# Editing a nanobody against a Desulfurococcales acylphosphatase

The surface covered by this nanobody lay mainly across two neighbouring helices of an acylphosphatase from Desulfurococcales, where hydrophobic side chains sat among charged and polar ones. All structures and outcomes here were computed, so the verdicts reflect predicted interfaces rather than measured affinities.

Target sequence: MPPGELVRARIRVRGLVQGVFFRATMKEVADQLGVSGWVRNLPDGSVEAVVEGERQRVEELIKWAHRGPPAARVEAVEVEWEPYKGEFKGFKIKYY

Starting nanobody: EVQLVESGGGLVQAGGSLRLSCVASGIISSDFMLAWYRQPPGNERDWVALITPHSTNYADSVKGRFTVSRDNAKNTLYLQMNSLEPEDTATYYCWDLDRRIWGQGTLVTVSS

Residues are numbered sequentially along each chain, not by an antibody scheme. Every edit was to the binder. Each mutant was built on the running best, and its edits were kept only if it fared better.

## Tyrosine in place of Phe32, threonine in place of Asn57

With Tyr32 and Thr57, the binder's predicted affinity fell sharply. In CDR1, Phe32 had grazed the target's Arg67, whereas tyrosine found no lasting partner. In CDR2, Asn57 had hydrogen-bonded to the backbone of the target's Gln32, but the shorter threonine only packed against Gln32 and Leu33. The binder's Asp31 also lost its backbone hydrogen bond to Arg67, so these polar losses may together explain the fall.

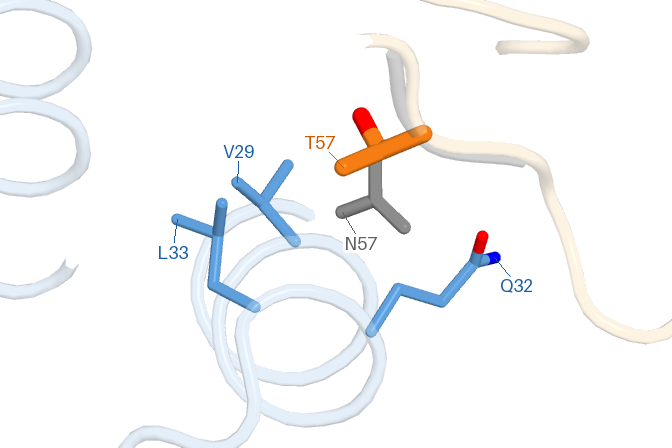
Threonine (orange) in place of Asn57 (gray) near target Val29, Gln32 and Leu33 (blue), with the old binder laid onto the new pose. Throughout, dashed lines are the polar contacts of just the one model drawn; the text counts only contacts that most of the models share.

## Tyrosine in place of Ala35, aspartate in place of Ser55

In terms of predicted binding, this pair was a long step backward from the running best, and no reliable pose emerged. Ala35 in CDR1 had lightly touched the target's Gln32, perhaps leaving little room for a ring. Ser55 in CDR2 had hydrogen-bonded to the target's Glu60, which an aspartate would tend to repel.

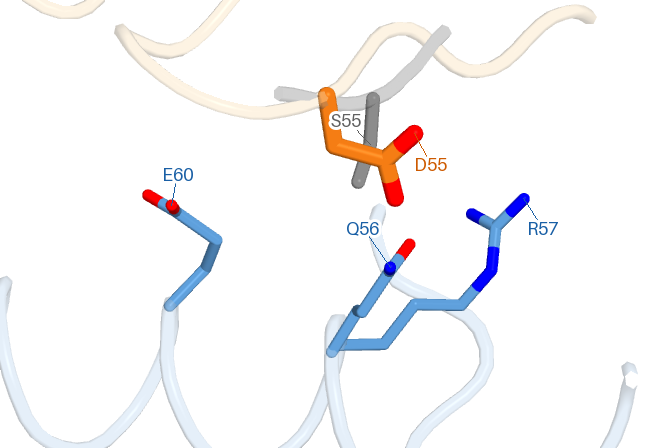
Aspartate in place of Ser55, with target Gln56, Arg57 and Glu60.

## Asparagine in place of Thr52, arginine in place of Trp95

Against the target, this mutant was predicted to perform far worse than the running best. Thr52 in CDR2 had hydrogen-bonded to the target's Glu60, and Trp95 in CDR3 had both bonded to and packed against its Glu28. Although both replacements can donate hydrogen bonds, the mutant could not be placed with confidence, suggesting that shape also mattered.

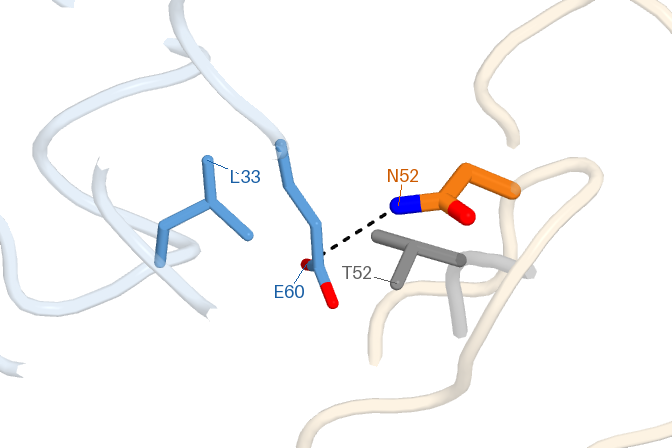
Asparagine in place of Thr52, with target Leu33 and Glu60.

## Aspartate in place of Asn57, alanine in place of Arg100

Swapped into the running best, these edits severely impaired modelled binding and left the pose uncertain. Aspartate lacks the amide donor with which Asn57 probably bonded to the target's Gln32 backbone. Alanine could replace neither the salt bridge from Arg100, in CDR3, to the target's Glu28 nor its hydrogen bond to Thr25.

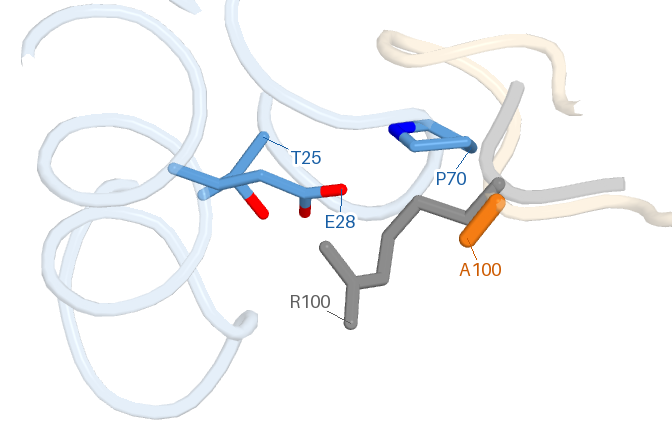
Alanine in place of Arg100 near target Thr25, Glu28 and Pro70, with the mutant laid onto the earlier pose.

## Tyrosine in place of Trp95, phenylalanine in place of Asp98

This CDR3 mutant was predicted to engage the target more strongly than the running best did, and both edits were carried forward. Asp98 had formed a salt bridge with the target's Arg67, whereas phenylalanine packed against Lys63, Trp64 and Arg67. A tryptophan ring and the hydrocarbon stems of two basic residues make a plausible seat for an aromatic group.

Tyr95 kept no consistent contact, giving up Trp95's hold on the target's Glu28. Elsewhere, the binder's Arg100 lost its bridge to Glu28, and its Asp31 lost the backbone bond to Arg67. Its Met33 gained packing on the target's Leu33, and Thr52 on Glu60. Added packing apparently outweighed the polar losses, though neither edit was tested alone.

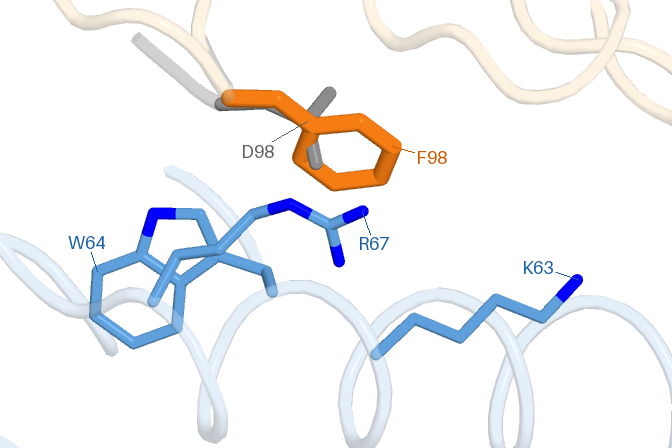
Phenylalanine in place of Asp98 near target Lys63, Trp64 and Arg67, with the old binder laid onto the new pose.

## Isoleucine in place of Met33, threonine in place of Leu50

With Ile33 and Thr50 in place, the target was engaged far worse in the model than by the running best, with no dependable pose. Met33 in CDR1 had lain against the target's Leu33, Glu60 and Trp64, and Leu50 in CDR2 against Gln32 and Leu33. Shorter, β-branched side chains probably could not fill this space between the helices.

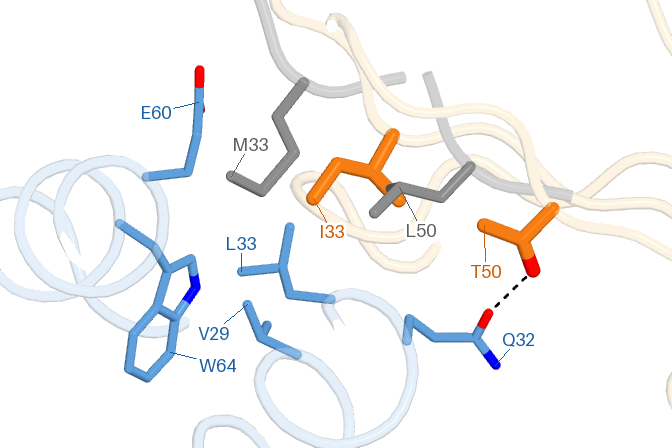
Isoleucine in place of Met33 and threonine in place of Leu50, with target Val29, Gln32, Leu33, Glu60 and Trp64.

## Serine in place of Pro53, tyrosine in place of His54

With these CDR2 edits, predicted affinity fell. Pro53 had brushed the target's Glu60, while serine made no stable contact. Tyr54 kept histidine's packing on the target's Gln56 and Glu60 and added a hydrogen bond to Lys63, but the backbone bond to Glu60 disappeared. Losing proline's rigidity may have loosened the loop.

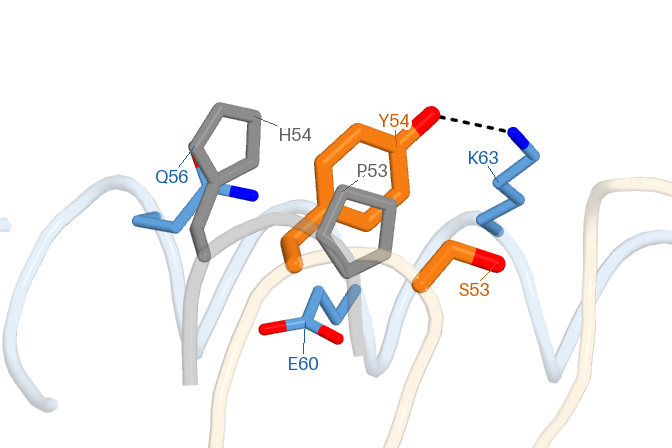
Tyrosine in place of His54 and serine in place of Pro53, with target Gln56, Glu60 and Lys63.

## Alanine in place of Ser55, isoleucine in place of Leu97

In terms of predicted binding, this pair improved on the running best, and both edits were kept. Ala55 traded serine's hydrogen bond to the target's Glu60 for packing against the target's Arg57, whose stem could suit a methyl group. In CDR3, Leu97 had packed on the target's Val29, whereas isoleucine only skimmed Val29, Gln32 and Trp64. These contacts did not clearly explain the gain.

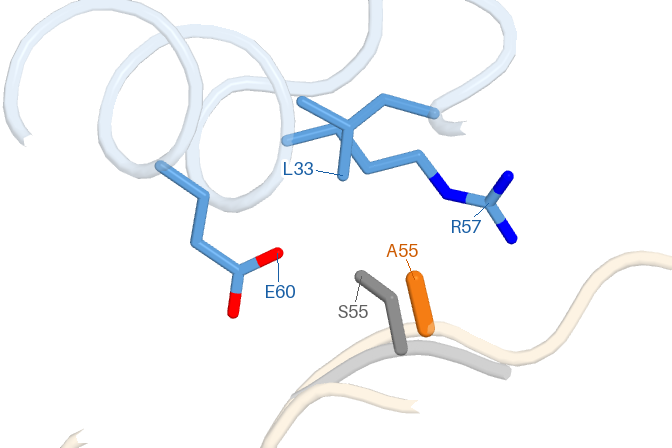
Alanine in place of Ser55, with target Leu33, Arg57 and Glu60.

## Tyrosine in place of Ala35, lysine in place of Ala55

Against the target, this mutant performed far worse in the prediction than the running best, and its placement was unresolved. Lysine put a long, positive side chain where Ala55 had rested on the target's positive Arg57. Tyr35, replacing an alanine beside the target's Gln32, had now appeared in two mutants without a credible pose, so crowding there was also plausible.

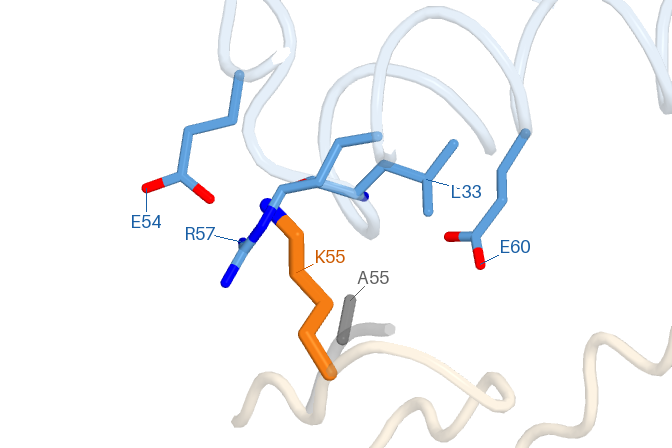
Lysine in place of Ala55 near target Leu33, Glu54, Arg57 and Glu60, with the mutant laid onto the earlier pose.

## Glutamate in place of Asp31, histidine in place of Leu50

Swapped into the running best, these edits impaired predicted binding, and the binder adopted a different pose. Asp31 had packed and formed a salt bridge with the target's Lys63, but Glu31 bonded to and packed on Gln32 instead. Position 50 left the target's Gln32 and Leu33 for Phe21 and Pro70. Keeping the charge at position 31 was not enough to preserve the pose in this pair.

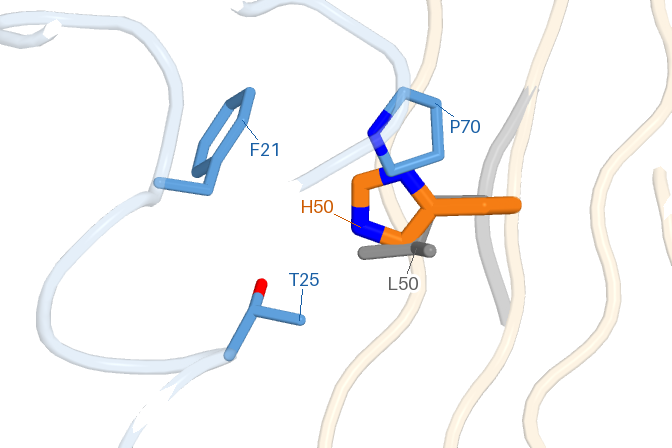
Histidine in place of Leu50 near target Phe21, Thr25 and Pro70, with the old binder laid onto the new pose.

## Phenylalanine in place of Asp31, leucine in place of Ile97

This mutant was expected to engage the target much less strongly than the running best did, and it had no trustworthy pose. Ile97 had touched the target only lightly, and leucine had been accommodated there earlier. Suspicion therefore fell mainly on Phe31, which could not form a salt bridge with the target's Lys63.

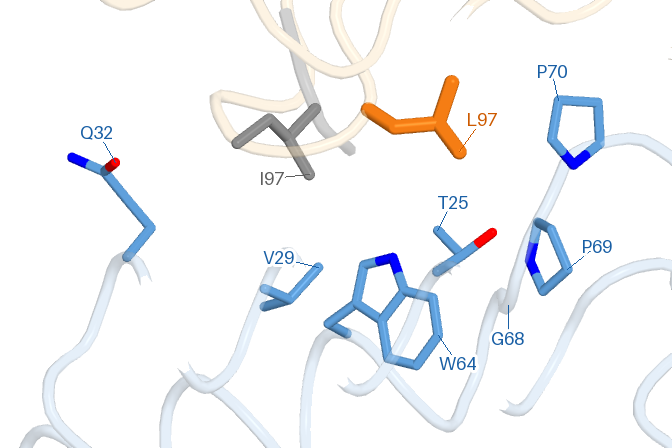
Leucine in place of Ile97, with target Thr25, Val29, Gln32, Trp64, Gly68, Pro69 and Pro70.

## Tyrosine in place of His54, aspartate in place of Phe98

With Tyr54 and Asp98 in place, modelled engagement was far poorer than for the running best, and the pose was in doubt. Restoring aspartate removed the ring that had covered the target's Lys63, Trp64 and Arg67. Tyr54 had already featured in a setback, however, and may again have disturbed the backbone bond to the target's Glu60.

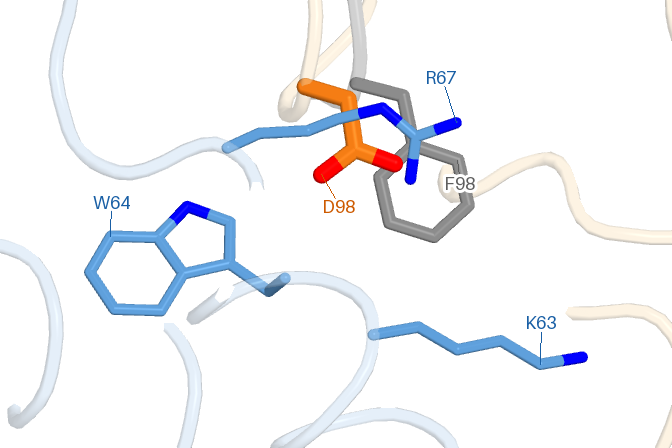
Aspartate in place of Phe98 near target Lys63, Trp64 and Arg67, with the mutant laid onto the earlier pose.

## Glycine in place of Ala55, valine in place of Asn57

With Gly55 and Val57, predicted affinity dropped steeply, and no convincing complex formed. Glycine removed the methyl group that had met the target's Arg57 and probably made CDR2 more flexible. Valine's side chain could not hydrogen-bond to the target's Gln32 backbone as asparagine had.

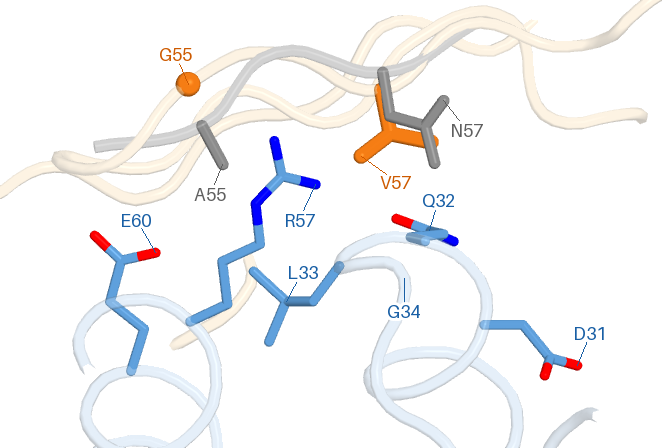
Valine in place of Asn57 and glycine in place of Ala55 near target Asp31, Gln32, Leu33, Gly34, Arg57 and Glu60, with the mutant laid onto the earlier pose.

## Tryptophan in place of Asp31, isoleucine in place of Thr56

For computed binding, this pair was a large step back from the running best, leaving the binder's position unsettled. Thr56 in CDR2 had made only glancing contact with the target's Arg57. The likelier cost was exchanging Asp31, the charged partner of the target's Lys63, for a bulky neutral ring.

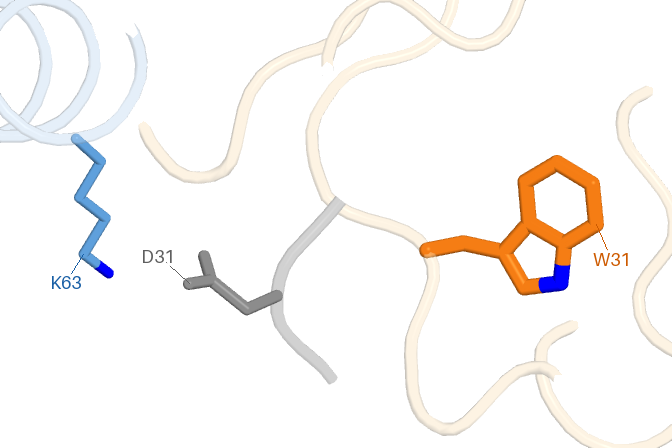
Tryptophan in place of Asp31 near target Lys63, with the mutant laid onto the earlier pose.

## Isoleucine in place of Thr52, serine in place of Thr56

Against the target, this mutant was predicted to fare much worse than the running best and yielded no reliable pose. Serine was a modest change at a position that only brushed the target's Arg57. Isoleucine kept Thr52's branching but lacked the hydroxyl for bonding to the target's Glu60, probably the greater loss.

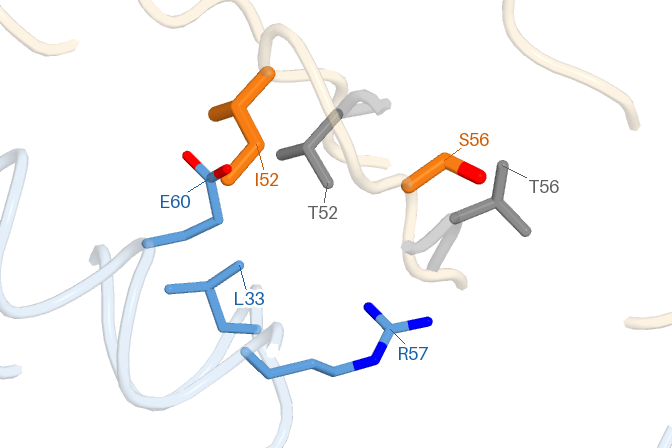
Isoleucine in place of Thr52 and serine in place of Thr56, with target Leu33, Arg57 and Glu60.

## Valine in place of Met33, leucine in place of Phe98

Swapped into the running best, these edits greatly weakened predicted binding, and the pose became uncertain. Met33 had reached the target's Val29, Leu33 and Glu60, while Phe98 had spanned Lys63, Trp64 and Arg67. Both replacements were hydrophobic but smaller, suggesting that reach or ring shape mattered at one or both sites.

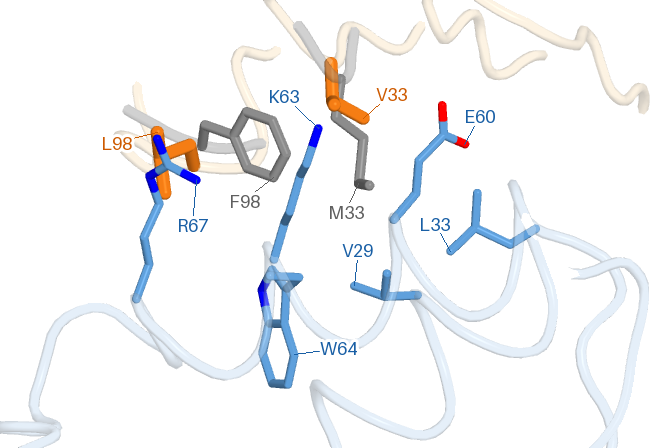
Leucine in place of Phe98 and valine in place of Met33 near target Val29, Leu33, Glu60, Lys63, Trp64 and Arg67, with the mutant laid onto the earlier pose.

## Tyrosine in place of Asp31, serine in place of Thr52

In the model, this mutant engaged the target far less strongly than the running best did and could not be placed reliably. Tyrosine removed the charge that had paired with the target's Lys63. Serine kept a hydroxyl but lacked the methyl group that may have helped Thr52 pack on the target's Glu60.

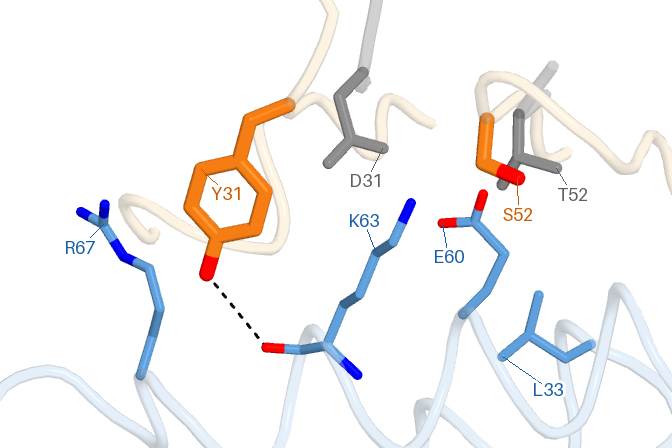
Tyrosine in place of Asp31 and serine in place of Thr52, with target Leu33, Glu60, Lys63 and Arg67.

## Lysine in place of Asp31, aspartate in place of Asn57

With Lys31 and Asp57 in place, the target was predicted to be engaged far worse than by the running best, with no dependable pose. Lysine brought a like charge to the former salt bridge with the target's Lys63. Aspartate again removed the likely donor to the target's Gln32 backbone. Either could have been responsible.

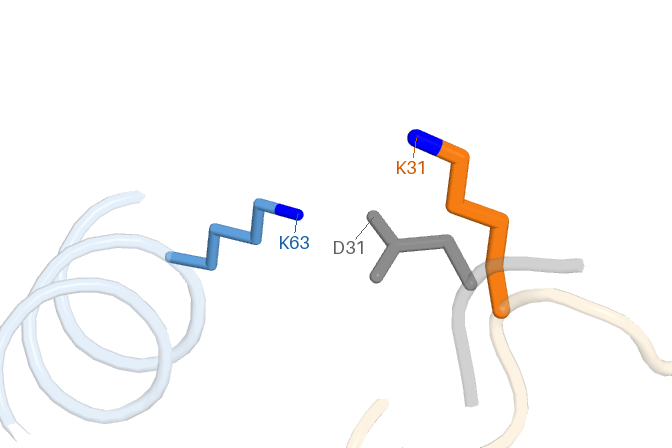
Lysine in place of Asp31 near target Lys63, with the mutant laid onto the earlier pose.

## The overall best design

The best design carried alanine in place of Ser55, tyrosine in place of Trp95, isoleucine in place of Leu97 and phenylalanine in place of Asp98. Its interface was modelled with confidence, and its predicted binding was far better than that of the starting nanobody.

Final nanobody: EVQLVESGGGLVQAGGSLRLSCVASGIISSDFMLAWYRQPPGNERDWVALITPHATNYADSVKGRFTVSRDNAKNTLYLQMNSLEPEDTATYYCYDIFRRIWGQGTLVTVSS

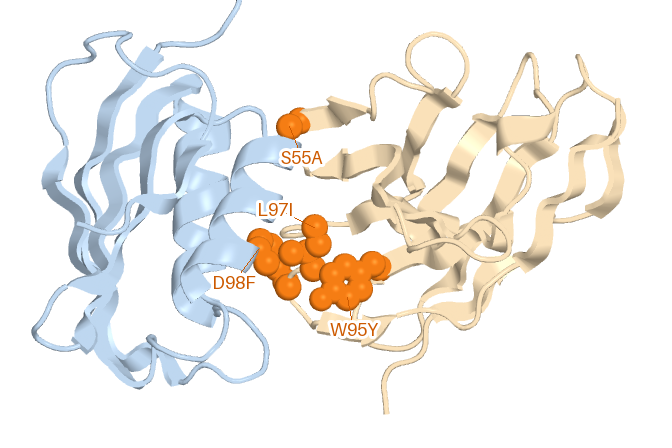
The whole final complex, with the target pale blue, the binder pale orange and the side chains that differ from the start as orange spheres.

## What this target wants from a binder

The predictions favored hydrophobic packing flanked by well-placed polar contacts, although paired edits left each position's role an inference. The packing came from a long Met33 on the target's Val29, Leu33 and Glu60, Leu50 on Gln32 and Leu33, an aromatic Phe98 on Lys63, Trp64 and Arg67, and a small Ala55 on Arg57.

Among polar contacts, they favored a short, acidic Asp31 facing the target's Lys63, Thr52's hydroxyl and His54's backbone at Glu60, and Asn57's amide at the Gln32 backbone. In the final model, the binder's framework residues Tyr37 and Trp47 also hydrogen-bonded to Gln32, and its Arg100 bonded to the target's Gly68 and Pro69 backbone while packing on Pro69 and Pro70.

The predictions disfavored mutants with shorter side chains at binder positions 33 and 50, tyrosine at 35 or 54, a charge at 55, or a non-aromatic residue replacing Phe98, as well as every tested replacement of Asp31, Thr52 or Asn57.